# Mutating a minibinder against a bacterial YdhG-like protein

The target was a bacterial YdhG-like domain-containing protein.

Target sequence: MAKQKIELNSEVSAFLDALEHPLRPVIEELRIGILSADNNLTESIKWNGPNYSLGGEDRITMRVQPPTSASIQLIFHRGAKKQERPKSKLIDDPSNLLIWKENDRAVATFKSVADLEEEQPHLTAIVKKWLSAAK

Starting minibinder: DEEVSDELWDLFFDIEMNLDSEEGLEEALKMLEKIRSNGAFREAIETDSDLREQFDEVKELVRDYSERNQ

A model of the two together, with the target as the first chain:
């Protein structure tokens, strides 16, 4: 397999530098984990946190607020555009990492690098499935 | 309460995301009313300065959007 170069967006890095979240190591590992799932993803700041888009469509947003929080969350969604609500959950998650809010809205929560490292294979699978299904 | 706090953060996120259309503004206003009419939400906002600060910010964003799109 060819190794892809991961480029972190400098504006996102500057935002996170200013935020000074004590879970910055978790945030950094999540940024790499998300971006490595698809080399066409772009990273930006939206809705007060790192945001990940594919083909101009917002798909994953990282909740990093407040900076006193004991966890970092990933919000899986289909962006702002109104769409027909799916009749069932967009993806199957046998690891139960996701907590579902709607059939097209789910959240994964990470409290430490150890938690993230344990869940990394499941997270990678979830990101790939989400990007494929949320089109 | 952690569950109440999580739900409020979800609502704040959804309100901001909806501020991209007139239909979305209507949804955002409904969500603001849901927060205002729920005692547990009000108590959480009153006792947690991070929630209170974010709620004030979200209210301002909704007001600003509404005024610019009239």
């Amino acid at each position: 397999m060819a190794k892809q170069k991961i480029e972190l967006n400098s504006e996102v890095s500057a935002f996170l530098d200013a935020l000074e979240h004590p879970l910055r190591p978790v945030i950094e590992e999540l940024r790499i984990g998300i971006l490595s799932a698809d080399n066409n993803l772009t990273e930006s700041i939206k809705w007060n946190g790192p945001n990940y888009s594919l083909g101009g469509e917002d798909r994953i947003t990282m909740r990093v607020q407040p900076p006193t929080s004991a966890s970092i969350q990933l919000i899986f969604h289909r962006g702002a555009k109104k769409q027909e609500r799916p009749k069932s959950k967009l993806i199957d998650d046998p690891s139960n990492l996701l907590i579902w809010k709607e059939n097209d809205r789910a959240v994964a929560t990470f409290k430490s690098v150890a938690d993230l490292e344990e869940e990394q294979p499941h997270l990678t699978a979830i990101v790939k499935k989400w990007l494929s299904a949320a089109k | 309460d952690e569950e109440v706090s999580d739900e409020l953060w979800d609502l704040f996120f959804d309100i901001e995301m909806n501020l991209d259309s007139e239909e979305g503004l209507e949804e955002a206003l409904k969500m603001l009313e849901k927060i205002r009419s729920n005692g547990a939400f009000r108590e959480a906002i009153e006792t947690d300065s991070d929630l209170r600060e974010q709620f004030d910010e979200v209210k301002e964003l909704v007001r600003d959007y509404s005024e610019r799109n009239q």

Every structure and binding outcome described here was computed, and none was measured in an experiment.

## 1. F13Y/E27K

In the starting binder, F13 on helix 1 rested against target W47, T61, I75 and R105, while E27 on helix 2 had no lasting target contact. With F13Y/E27K, predicted binding was far weaker, and the start remained the working design. No reliable pose emerged. Tyrosine's hydroxyl may have been hard to accommodate, but either mutation could have been responsible.

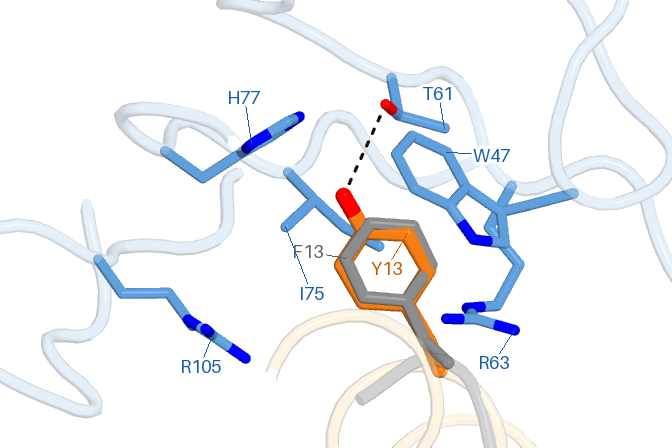
Binder F13Y, with the old side chain gray, the new one orange, and target W47, T61, I75 and R105 among the blue residues. In every panel, a dashed line is a polar contact in that particular model; the text goes by what most predictions agree on, which may be fewer bonds.

## 2. F13S

F13S alone replaced that same ring with a small polar group. Predicted binding fell sharply, and again the binder could not be placed with confidence. Serine probably offered too little nonpolar surface to cover target W47 and I75.

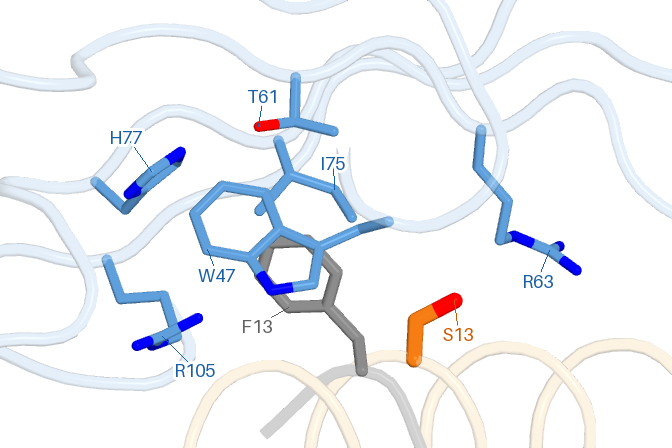
Binder F13S beside target W47, T61, I75 and R105.

## 3. F13M/N18Q

This candidate paired methionine at binder position 13 with a lengthening of N18, which had hydrogen-bonded to target K82. Predicted binding was weaker. M13 kept target W47, T61 and I75 but not R105, and Q18 found no regular partner. New bonds from binder D6 to target R63 and binder D20 to target W47 apparently did not compensate. Methionine may have been only a partial substitute for the ring, though the two mutations were not separated.

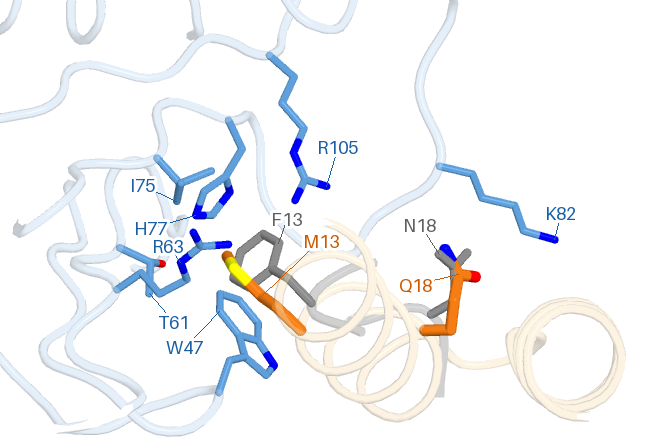
Binder F13M/N18Q with target W47, T61, I75, K82 and R105.

## 4. S21R

Binder S21, in the loop after helix 1, had not consistently touched the target. S21R strengthened predicted binding and became the working design. R21 lay against target A80, and binder D20 now hydrogen-bonded to and pressed against target W47. The longer side chain probably extended the interface enough to outweigh its closeness to the target's positively charged K82.

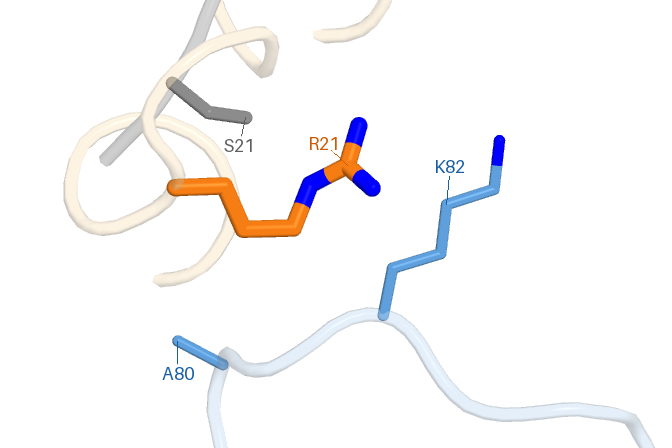
Binder S21R near target A80 and K82.

## 5. E16L/E57Q

Binder E16 on helix 1 leaned on target W47, whereas E57 on helix 4 had no stable partner. E16L/E57Q removed both charges and made predicted binding much weaker. L16 still met W47 and Q57 hydrogen-bonded to target N48, but the binder shifted. Its F13 and M17 gained contacts, while its W9 lost packing and a backbone hydrogen bond with target R63, and its D10 lost a salt bridge to target K101. Those losses plausibly outweighed the gains.

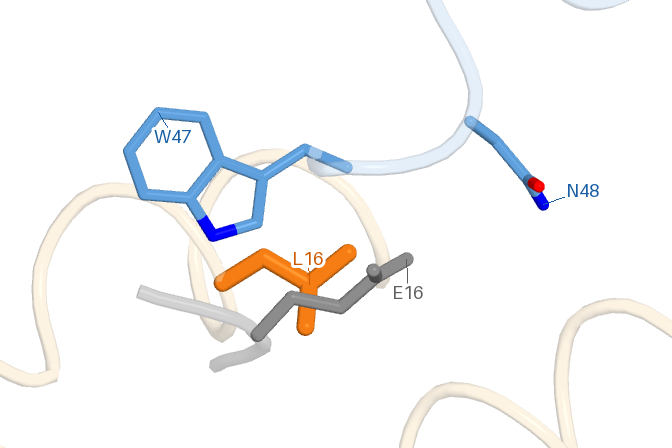
Binder E16L beside target W47 and N48.

## 6. M31F/E53A

Neither M31 on binder helix 2 nor E53 on helix 4 steadily engaged the target. Predicted binding dropped steeply with M31F/E53A. The new residues also stayed out of contact, yet binder W9 lost its hydrogen bond to target R63, and binder D20 stopped resting on target W47. Altered packing within the binder is possible, but the contacts did not reveal the cause.

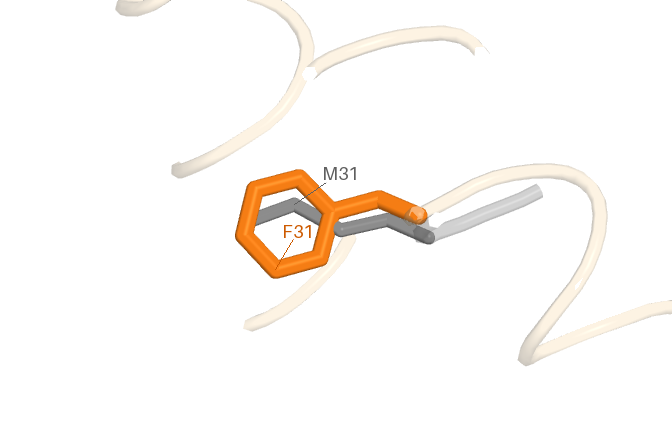
Binder M31F, with no target residue near enough to draw.

## 7. F13M/R21F

In the working design, F13 touched target H77 as well as its original partners, and R21 touched target A80. F13M/R21F gave far weaker predicted binding. The binder adopted a different pose, with M13 on target W47, H77 and A80, and F21 on target R63 and Q73. Removing one ring and adding another elsewhere may have favored this rearrangement.

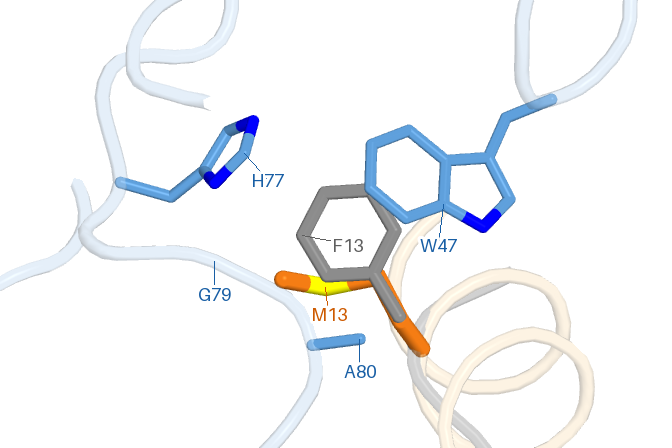
Binder F13M, with the old binder laid onto the new pose, near target W47, H77, G79 and A80.

## 8. D10E/F13W

D10E/F13W enlarged both the binder's ring at position 13 and its D10, which formed salt bridges with target R63 and K101. The result was much weaker predicted binding. W13 retained the ring's partners, but E10 bridged only to K101, and binder W9 lost its hydrogen bond to R63. Extra bulk at either position could have disturbed the fit around R63.

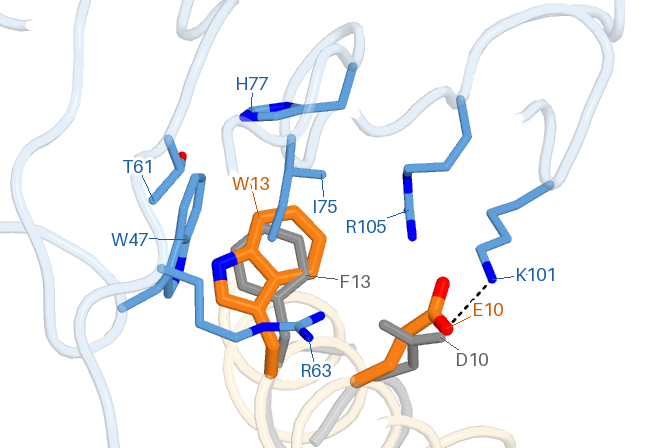
Binder D10E/F13W with target W47, R63, I75, K101 and R105.

## 9. E16L

Here E16L stood alone, replacing the binder glutamate that lay against target W47. Predicted binding was far weaker. L16 only grazed W47, and the hydrogen bond between binder W9 and target R63 disappeared. Leucine might seem a natural neighbor for tryptophan, but glutamate's longer reach and charged tip apparently suited this spot better.

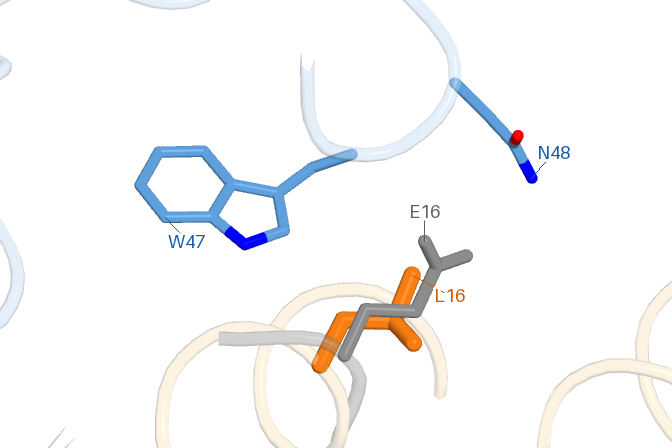
Binder E16L with target W47 and N48.

## 10. D14K/R21L

Binder D14 on helix 1 formed a salt bridge with target R105, and binder R21 sat against target A80. D14K/R21L greatly weakened predicted binding. L21 kept the A80 contact, while K14 paired with target E102 but brought positive charge beside R105. Binder D10 left target R63 and K101 for R105, and binder D20 gained a bridge to target K46. The charge reversal probably disrupted pairing across this basic patch, although R21L may have contributed.

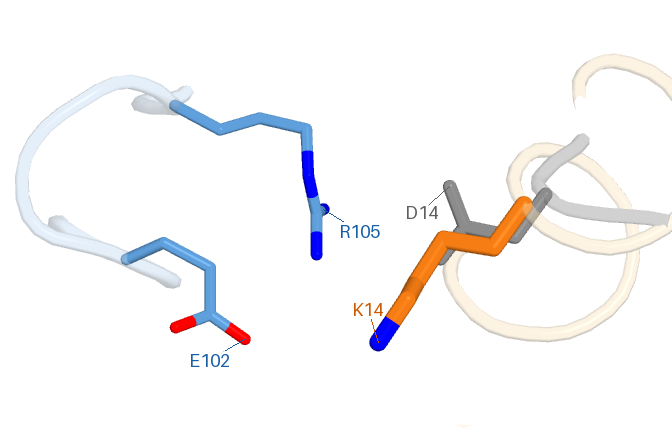
Binder D14K near target E102 and R105.

## 11. E57Q

E57Q by itself neutralized a binder residue with no persistent target contact. Predicted binding was essentially unchanged, and the mutation was not kept. Q57 likewise had no steady partner. Together with candidate 9, this pointed to E16L as the damaging half of candidate 5.

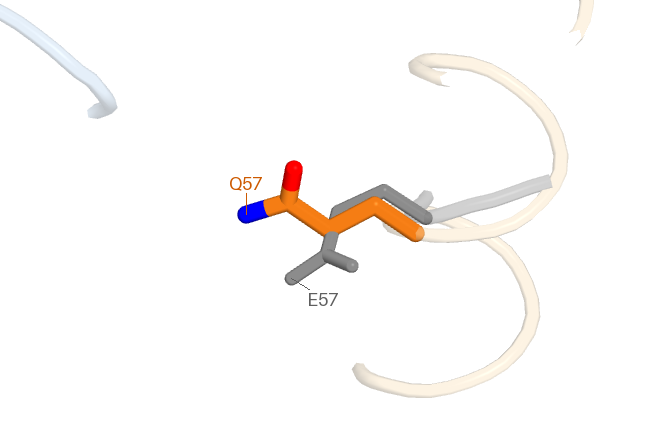
Binder E57Q, with no target residue close enough to show.

## 12. W9M/F13H

This candidate changed two aromatic residues of binder helix 1: W9, which lay against target R63, Q65 and P66, and F13, on the patch around target I75. Predicted binding weakened greatly. M9 kept those neighbors without the backbone hydrogen bond to R63, and H13 lost target H77 and R105, although binder R21 gained target K81 and K82. A smaller side chain at 9 and a more polar ring at 13 may each have covered the surface less well.

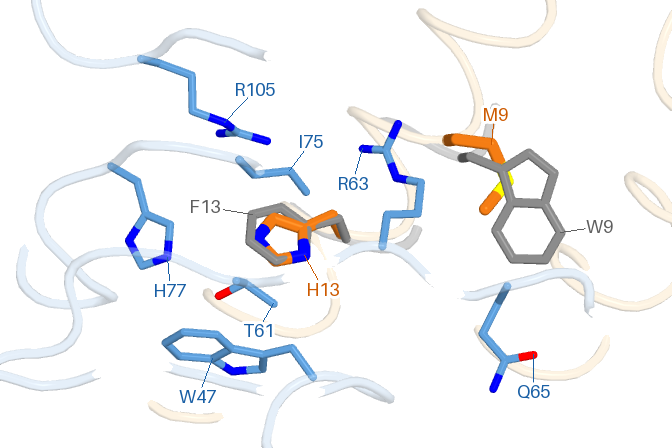
Binder W9M/F13H with target W47, R63, Q65, I75, H77 and R105.

## 13. E3K/E16L

E3K reversed a charge with no regular target contact near the binder's N-terminus, while E16L again altered the neighbor of target W47. The pair left predicted binding far weaker. K3 stayed unengaged and L16 touched W47, but binder W9 lost its hydrogen bond to target R63, and binder F13 parted from target R105. Since E16L alone had caused a large drop, the effect of E3K remained unclear.

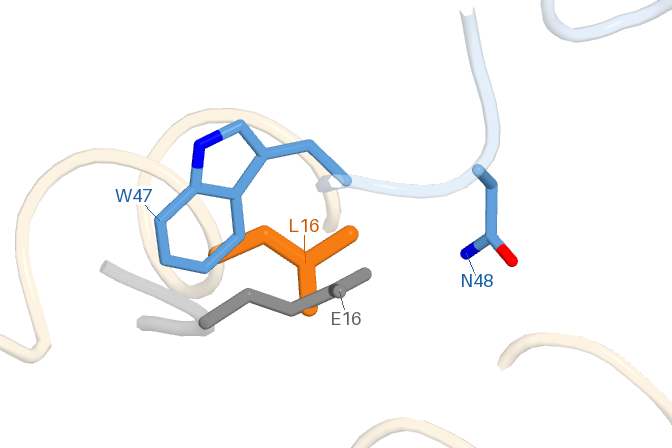
Binder E16L next to target W47 and N48.

## 14. E27D/I45V

E27D/I45V shortened two binder residues, on helices 2 and 3, that had no sustained contact with the target. Predicted binding was stronger, and both mutations joined S21R in the working design. D27 formed a salt bridge with target K82, binder R21 settled against target K81 and K82, and V45 remained out of contact. The aspartate may have eased repulsion between R21 and K82, but neither mutation was tested alone.

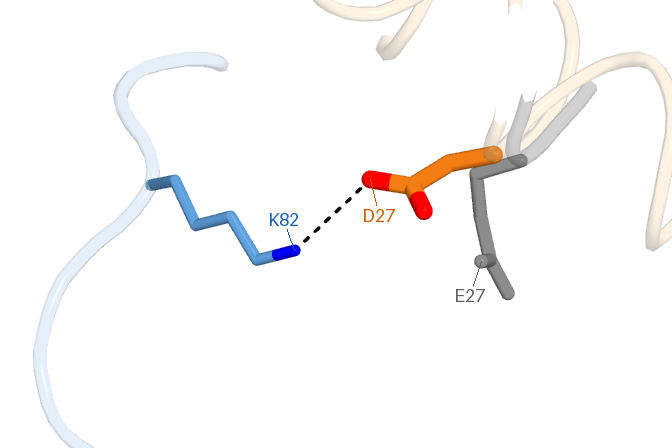
Binder E27D near target K82.

## 15. E16L

In the updated working design, E16 still rested on target W47, and E16L was tried again. Once more, predicted binding was much weaker. L16 held W47, but the pose moved: binder W9 lost its hydrogen bond to target R63, and binder D20 and R21 lost packing against target W47 and K81, respectively. E16 therefore seemed to help seat the whole helix.

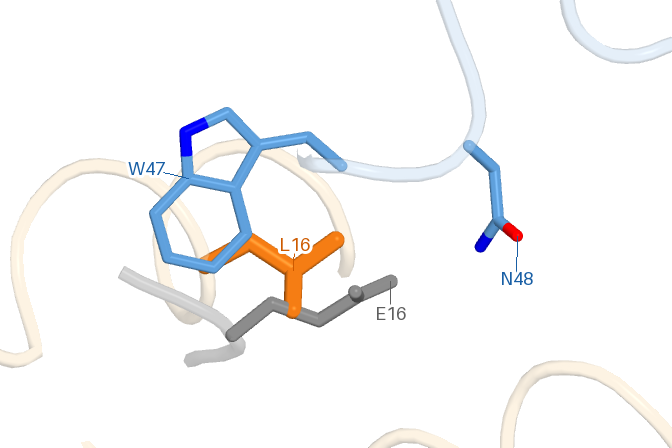
Binder E16L alongside target W47 and N48.

## 16. D6E

Binder D6, early in helix 1, only brushed target R63. Lengthening it through D6E left predicted binding about the same, so the working design stood. E6 reached target K101 in a salt bridge, which perhaps added little because binder D10 already paired with that lysine.

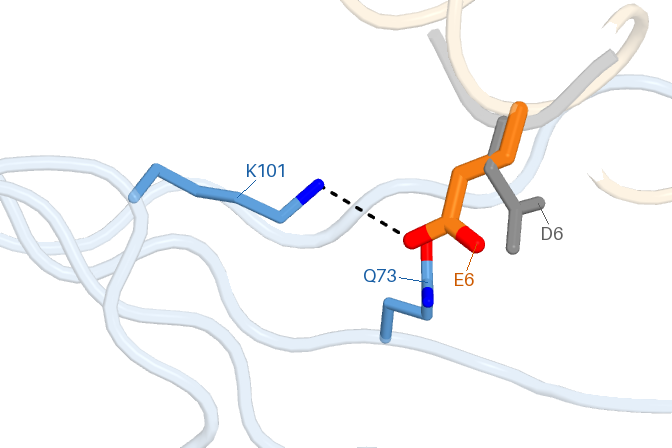
Binder D6E near target Q73 and K101.

## The resulting design and what the target wants

Candidate 14 was the best overall, carrying S21R/E27D/I45V, with far stronger predicted binding than the start and a confidently modelled interface.

Final sequence: DEEVSDELWDLFFDIEMNLDREEGLEDALKMLEKIRSNGAFREAVETDSDLREQFDEVKELVRDYSERNQ

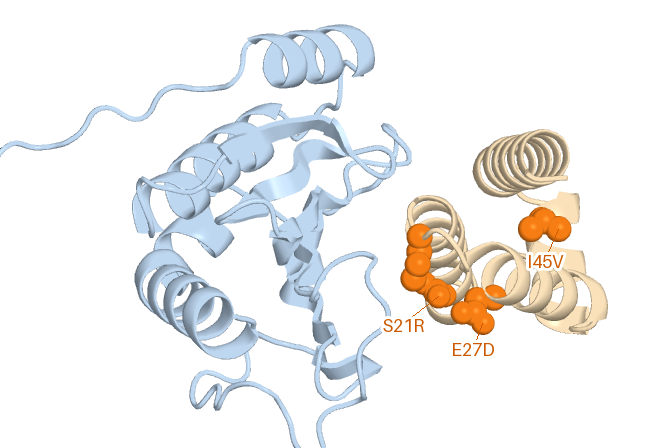
The final complex, with the target pale blue, the binder pale orange and the side chains changed by S21R/E27D/I45V as orange spheres.

The predictions favored keeping the binding face of helix 1 intact. Its nonpolar contacts came from W9 on target R63, Q65 and P66, F13 on target W47, T61, I75, H77 and R105, and the never-mutated M17 on target W47, H77, G79 and A80. Short acidic side chains at binder positions 10 and 14 matched target R63, K101 and R105, while binder E16 and D20 met target W47. On helix 4, the untested D50 and Q54 hydrogen-bonded to target T68 and N48, respectively.

Predicted gains came with new contacts to the target's A80–K82 loop, through arginine at binder position 21 and, alongside V45, aspartate at 27. The predictions disfavored leucine at 16, every candidate that replaced F13, and the pairs D14K/R21L and M31F/E53A. Above all, they favored adding contacts at the edge while preserving the pose and the backbone hydrogen bond between binder W9 and target R63.